The target was an LpdD-like chaperone-like domain-containing protein from Eubacteriales.

Target sequence: MPQAEFRYEEEQLKIEIQWMGEDLCIRFYGGDRGHIGSIAMAEPRPSLTGSGQTSATVSVYTYSGHKDDIVASSVAREVAAELNRKCVVIVGIHYDHFTQERLAAVNRIAAQIPVMAEEAYGAIH

Starting nanobody, numbered sequentially along the chain: QLQLVESGGGLVQAGGSMRLSCAASRNFRLYEVGWHRQAPGKQRELVAKILSFYEYYADSVKGRFTISRDNTKNTVYLQMNSLKVEDTAVYYCAAYRPFGDPDYWGQGTQVTVSS

Predicted starting complex, target first:
């Protein structure tokens, strides 16, 4: 049965992937408290290198000086390029004490989001 | 069914540099790819790994080794600088997806660092 929304949680971090038709809305949030820190919008496009591979154009809006913008833009770029679909990625991660281990975990889990999106998309189709 | 072939190993003097290549038989863009090494009499250890924009390095190689990926060539590289005798080992490339697929391993390439 196709999933209307894919959900995953690890280390207080929540990932929610929803399809809006063929496009994706992705939320990555949590820690001690979730919020909206940054929004990245990505659109697939042919690569500028002429390789024939899909690339992406990304725009980012950030509500605060958090590194959420880097995570949001990185995830959006990879999802749009890999799935060849528009996406919106909303990131909002807050820890009262943001240790180096927590930062590493955020980046590790964020890098898995494109794989999650591809796997969940394949299950629908 | 993913096949991995390592290349680039050989003999190098301490302080030198070497680049290993791991070529895949098909697109492995969403695979996590890691370099492992096994020195004589020791357990195999993870050296570096890459998934999308995430890179990891073992403490023993941080600042000296760099993992990178060229998806147009289905190849992952390990650039090894400031090599030490202790880096002598057979280096293996491994790939897996976080969900579903079994791990795939290459057959390894020997790196020998002489003093």
């Amino acid at each position: 049965m196709p999933q209307a929304e894919f959900r995953y949680e690890e280390e207080q971090l929540k990932i929610e992937i929803q399809w809006m038709g063929e496009d994706l809305c992705i939320r990555f949030y949590g820690g001690d408290r979730g919020h909206i820190g940054s929004i990245a919008m990505a659109e697939p496009r042919p690569s500028l290198t002429g390789s024939g591979q899909t690339s992406a154009t990304v725009s980012v809006y950030t509500y605060s000086g958090h590194k959420d913008d880097i995570v949001a833009s990185s995830v959006a770029r990879e999802v749009a390029a890999e799935l060849n679909r528009k996406c919106v990625v909303i990131v909002g991660i807050h820890y009262d004490h943001f240790t180096q281990e927590r930062l590493a975990a955020v980046n590790r889990i964020a890098a898995q989001i494109p794989v999650m999106a591809e796997e969940a998309y394949g299950a629908i189709h | 069914q993913l096949q991995l072939v390592e290349s680039g190993g050989g003999l190098v003097q301490a302080g030198g540099s070497m680049r290993l290549s791991c070529a895949a038989s098909r697109n492995f863009r969403l695979y996590e790819v890691g370099w492992h090494r096994q020195a004589p009499g020791k357990q195999r250890e993870l050296v570096a790994k890459i998934l999308s924009f995430y890179e990891y390095y073992a403490d023993s190689v941080k600042g000296r080794f760099t993992i990178s990926r060229d998806n147009t060539k289905n190849t992952v590289y390990l650039q090894m600088n400031s090599l030490k005798v202790e880096d002598t080992a057979v280096y293996y490339c491994a790939a897996y997806r976080p969900f579903g697929d079994p791990d795939y391993w290459g057959q390894g390439t020997q790196v020998t660092v002489s003093s």

Every structure and effect on binding described here came from computation, not from experiment.

## Step 1: R29Y+L30D+F53G

Against the starting sequence, R29Y+L30D+F53G was predicted to give a far poorer binder. In the binder's CDR1, Arg29 had formed a salt bridge with target Glu82, and Leu30 had rested against Glu82, Val115 and Glu118. In CDR2, Phe53 had covered target Ser74, Val75, Ala110 and Ala111. The variant could not be placed reliably and was dropped, with no single mutation identifiable as the cause.

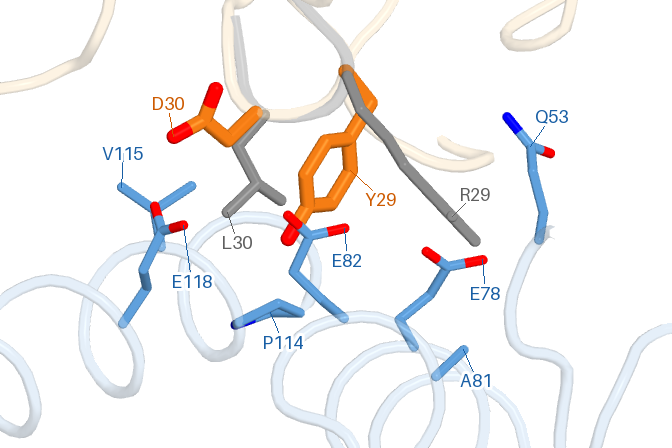
R29Y and L30D are overlaid on the parent's pose near target Glu82, Val115 and Glu118, with old side chains gray, new ones orange and target residues blue. In every panel, a dashed line is a polar contact in that particular model; the text follows the consensus of the predictions, so the two can differ.

## Step 2: F53M

F53M alone likely made a much weaker binder than the parent sequence, according to the prediction. With methionine replacing the ring that lay across the target's helical patch, no dependable binding mode emerged. Hydrophobicity alone was apparently insufficient, and Phe53 stayed.

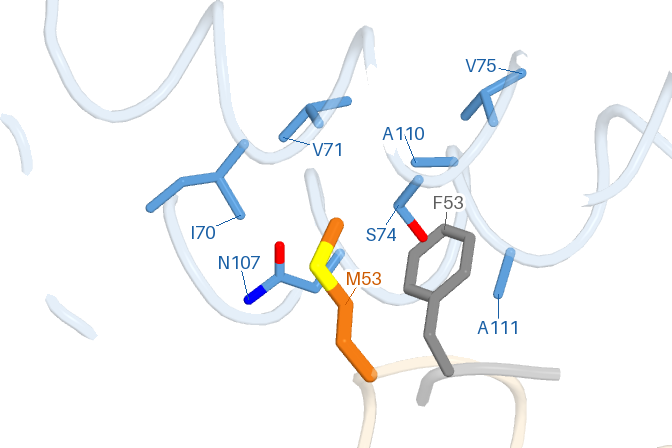
F53M is shown with target Ser74, Val75, Ala110 and Ala111.

## Step 3: F53V+R97Y+F99L

Set against F53V+R97Y+F99L, the parent sequence remained by far the better predicted binder. Besides the Phe53 ring, the mutations removed CDR3's Arg97, which had paired with target Glu118 and Glu119, and Phe99, which had touched target Val115 and Met116. The resulting complex was uncertain, and the effects could not be separated.

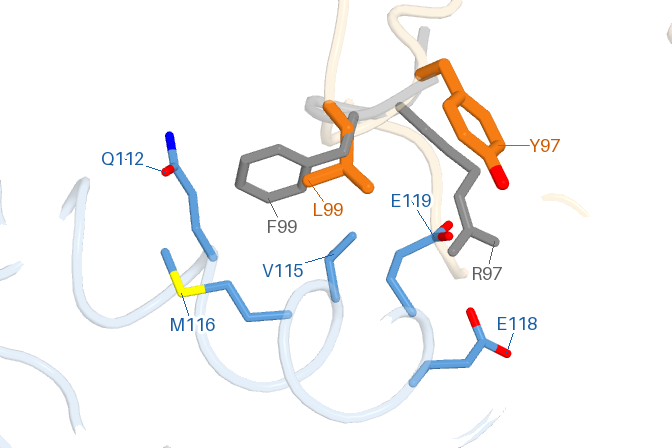
R97Y and F99L are overlaid on the parent's pose beside target Val115, Met116, Glu118 and Glu119.

## Step 4: Y54T

The Y54T variant engaged the target far less strongly than its parent in the model. Binder Tyr54, in CDR2, had lain against target Asn107 and Arg108. Threonine may have been too short to replace that surface, and the variant, lacking a credible placement, was discarded.

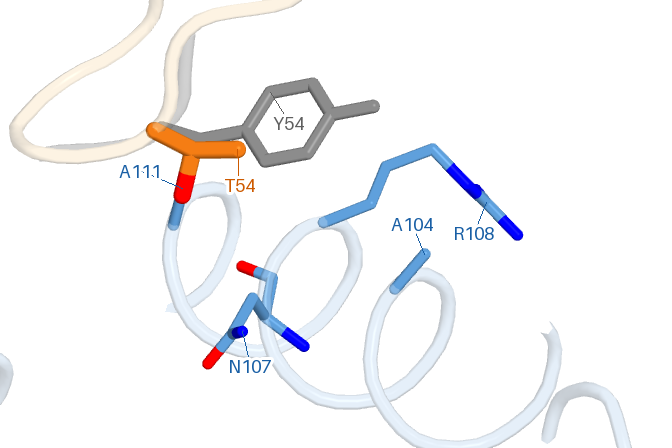
Y54T is overlaid on the parent's pose near target Asn107 and Arg108.

## Step 5: S52L

S52L was computed to be a large improvement. Ser52 in CDR2 had only grazed target Glu78 and Ala111, whereas leucine settled against Glu78 and Pro114. Binder Leu51 also gained contact with target Val115, and binder Phe53 with Glu78. The larger nonpolar side chain probably filled space that serine had left open, and this variant became the parent sequence.

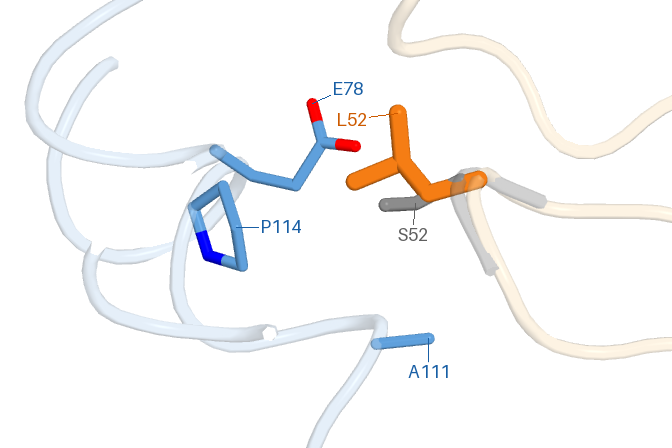
S52L is shown with target Glu78, Ala111 and Pro114.

## Step 6: R97T

The predicted affinity of the R97T variant was far below that of the new parent. Short, neutral threonine could not reproduce the salt bridges from binder Arg97 to target Glu118 and Glu119, which may explain why its binding mode was unresolved. Arginine was retained.

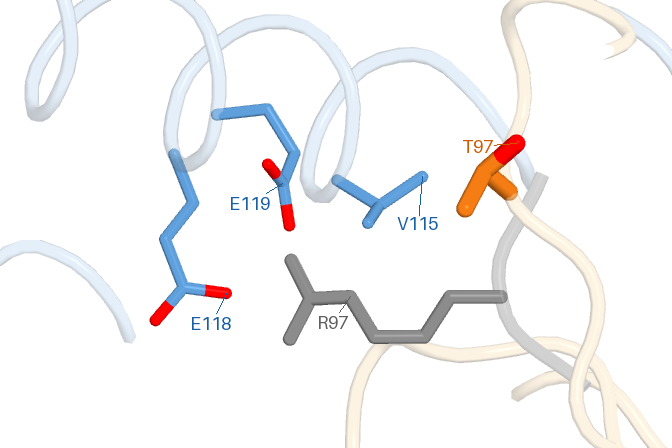
R97T appears beside target Val115, Glu118 and Glu119.

## Step 7: R29F+L51D+R97W

Relative to the parent sequence, R29F+L51D+R97W was predicted to weaken binding greatly. Binder Arg29 had been pairing with target Glu78 and Glu82, Arg97 with Glu118 and Glu119, and Leu51 had contacted Ala111, Gln112 and Val115. Removing positive charges and adding a negative one plausibly suited this acidic surface poorly. No trustworthy complex emerged, and the mutations were dropped.

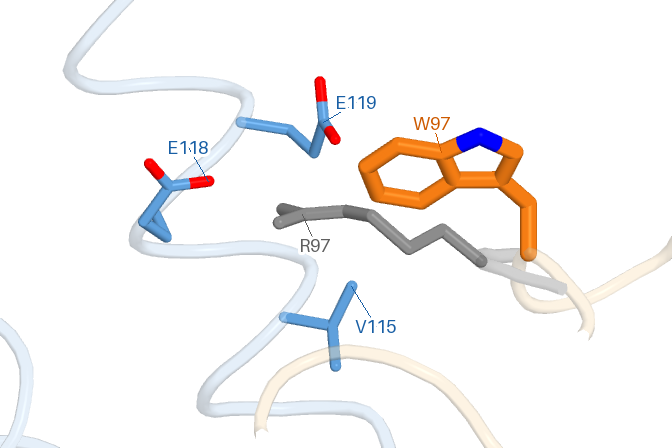
R97W is overlaid on the parent's pose near target Val115, Glu118 and Glu119.

## Step 8: L52N

L52N gave what was expected to be a far poorer binder than its parent. Asparagine still touched target Glu78 and formed a hydrogen bond to the Ala111 backbone, but leucine's contact with Pro114 disappeared, and binder Leu51 lost target Val115. As with serine, a polar side chain seemed a poor substitute for nonpolar packing, so Leu52 remained.

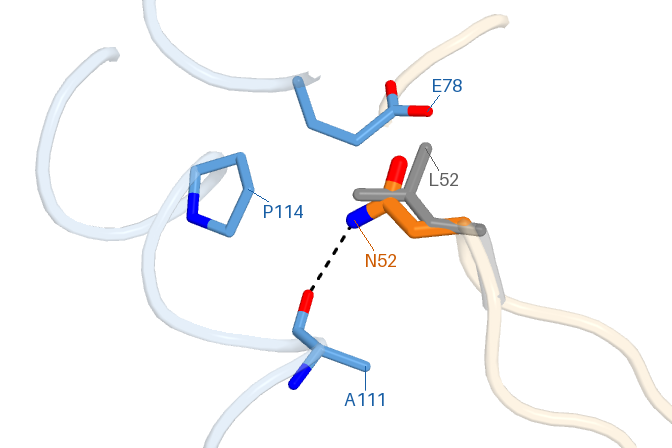
L52N appears with target Glu78, Ala111 and Pro114.

## Step 9: G100R

With G100R, the nanobody outperformed the parent sequence in predicted binding. Gly100 in CDR3 had made no lasting contact, while arginine formed a salt bridge with target Glu119. That pairing apparently outweighed the loss of the binder's Arg97 bridge to Glu118 and its Leu51 contact with Val115. G100R was carried forward alongside S52L.

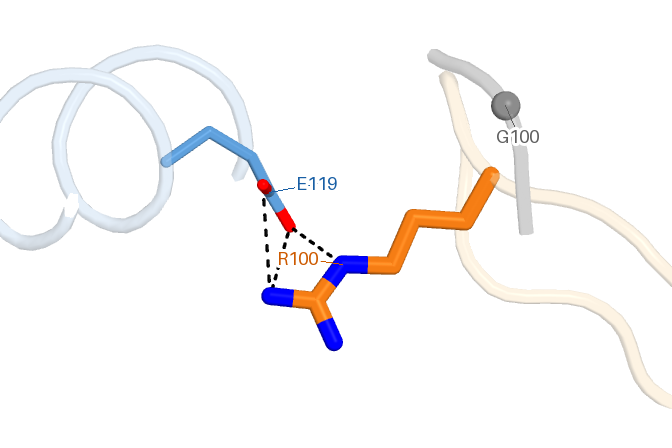
G100R is shown with target Glu119.

## Step 10: F53W

The F53W variant was modelled as engaging the target less strongly than its parent. Tryptophan met target Ser74, Val75, Glu78, Ala110 and Ala111 just as phenylalanine had, and binder Arg97 even recovered its bridge to Glu118. The contacts did not explain the decline, though the larger ring may have fitted less comfortably. It was not kept.

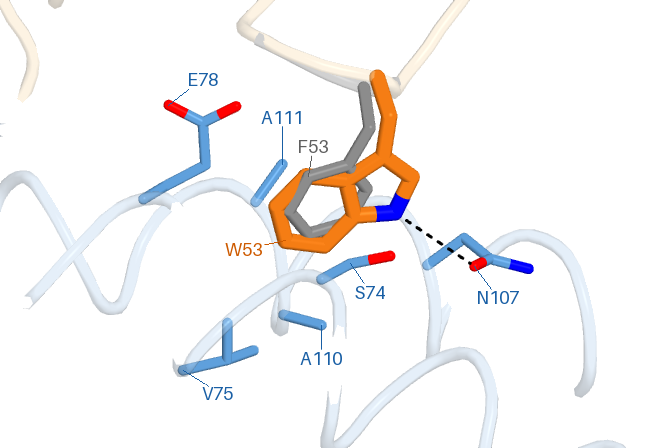
F53W appears among target Ser74, Val75, Glu78, Ala110 and Ala111.

## Step 11: L51T

L51T was computed to be a large setback and was discarded. Binder Leu51 had leaned on target Ala111 and Gln112, and with threonine the nanobody had no well-defined position. A shorter, more polar side chain probably could not maintain that packing.

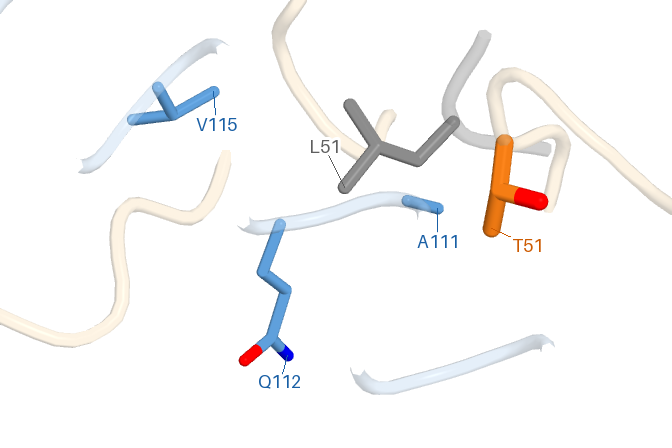
L51T is shown beside target Ala111, Gln112 and Val115.

## Step 12: F53L

For F53L, predicted affinity fell far below that of the parent sequence. Leucine kept only target Ser74 among the ring's partners and otherwise met Ile70, Val71 and Asn107. Binder Leu30 and Leu52 gained target Pro114 and Ala111, respectively, but Leu51 lost Gln112, Tyr54 lost Asn107 and Phe99 lost Tyr8. Such scattered changes suggested that Phe53, which stayed, helped seat the whole nanobody.

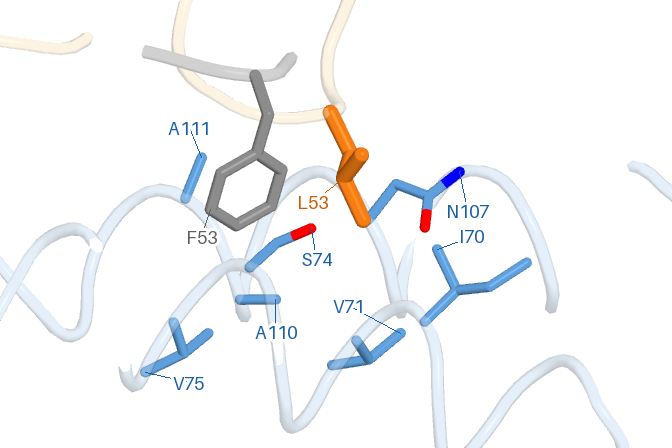
F53L appears with target Ile70, Val71, Ser74 and Asn107.

## Step 13: R29H+F53M+Y54N

Against the parent sequence, R29H+F53M+Y54N was predicted to leave a much poorer binder. It replaced the arginine paired with target Glu78 and Glu82, along with the adjacent CDR2 rings that lay on the target's helices. The variant had no reliable orientation and was set aside. F53M had been damaging alone, but its share here was unknown.

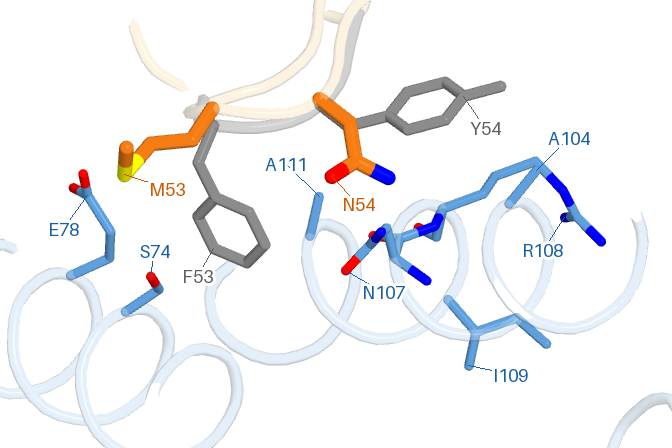
F53M and Y54N are overlaid on the parent's pose near target Ser74, Glu78, Asn107 and Arg108.

## Step 14: E55T+P98L+D103E

E55T+P98L+D103E likely made a better binder than the parent, by the prediction. Pro98 in CDR3 had touched target Val115, whereas leucine reached Gln112 and Met116. Binder Phe99 exchanged target Val115 for Phe6, Leu51 regained Val115, and Arg97 again bridged to Glu118.

Binder positions 55 and 103 made no persistent target contact before or after. Leu98 offered the most visible explanation, but it was not tested alone, and removing the Glu55 charge might also have helped. All three mutations entered the parent sequence.

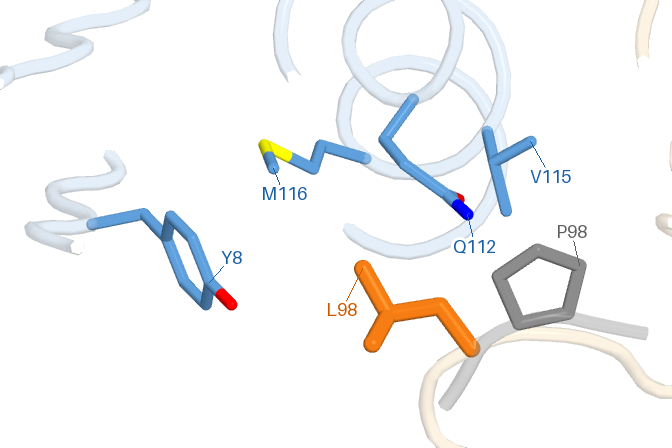
P98L is shown with target Tyr8, Gln112, Val115 and Met116.

## Step 15: F53H

Compared with F53H, the parent sequence remained much the better binder in the model. Histidine touched and hydrogen-bonded to target Glu78 but gave up Ser74, Val75, Ala110 and Ala111. Binder Leu52 gained target Glu82 and Tyr54 gained Ala111, while Leu30 lost Glu82 and the bridges from Arg29 to Glu78 and Arg97 to Glu118 broke. The smaller, polar ring seemed ill suited to this largely nonpolar patch.

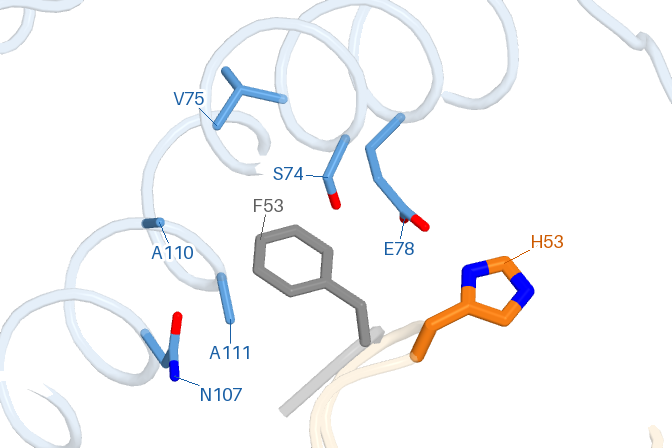
F53H appears among target Ser74, Val75, Glu78, Ala110 and Ala111.

## Step 16: R97L

The R97L variant was predicted to engage the target far less strongly than its parent. Binder Arg97 had rested on target Val115 while bridging to Glu118 and Glu119, but leucine merely brushed Val115 and Glu119. Like R97T, this pointed to a need for reach and positive charge, and the mutation was dropped.

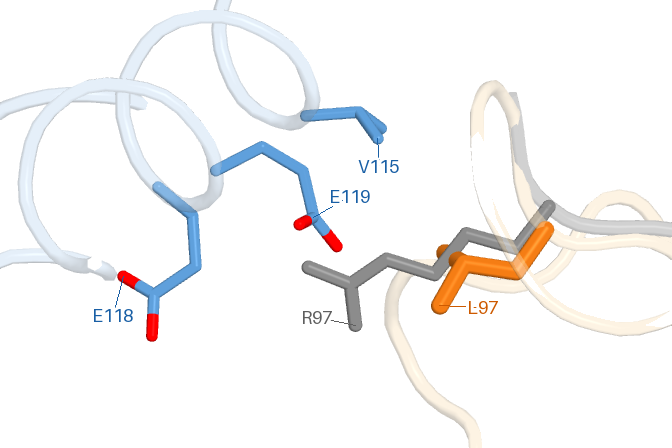
R97L is shown beside target Val115, Glu118 and Glu119.

## The resulting design

The best design carried S52L+E55T+P98L+G100R+D103E and was predicted to bind far better than the starting nanobody, with a confidently modelled interface.

Final sequence: QLQLVESGGGLVQAGGSMRLSCAASRNFRLYEVGWHRQAPGKQRELVAKILLFYTYYADSVKGRFTISRDNTKNTVYLQMNSLKVEDTAVYYCAAYRLFRDPEYWGQGTQVTVSS

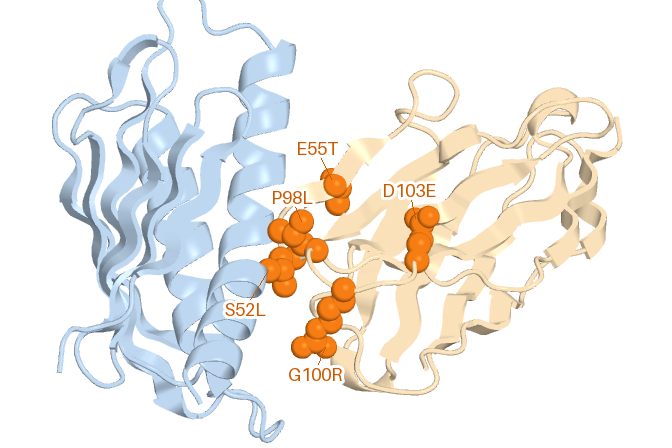
The whole final complex is shown with the target pale blue, the binder pale orange and the side chains that differ from the start as orange spheres.

The predictions favored a nonpolar CDR2 laid against the target's helices: Leu51 on Ala111, Gln112 and Val115, Leu52 on Glu78 and Pro114, and Phe53 across Ser74, Val75, Glu78, Ala110 and Ala111, with aromatic Tyr54 on Asn107 and Arg108. Phenylalanine surpassed every alternative tried at position 53.

They also favored arginines facing the target's glutamates, with binder Arg97 and Arg100 serving the Glu118 and Glu119 patch. Binder Arg29 paired with target Glu78 and Glu82, Leu30 added packing around Val115, and Leu98 and Phe99 did so around Met116, although these positions were never changed alone.

The predictions argued against small or polar residues at binder positions 51, 52 and 54, against replacing Phe53, and against removing the charge at position 97. A new hydrogen bond did not compensate where nonpolar packing was lost.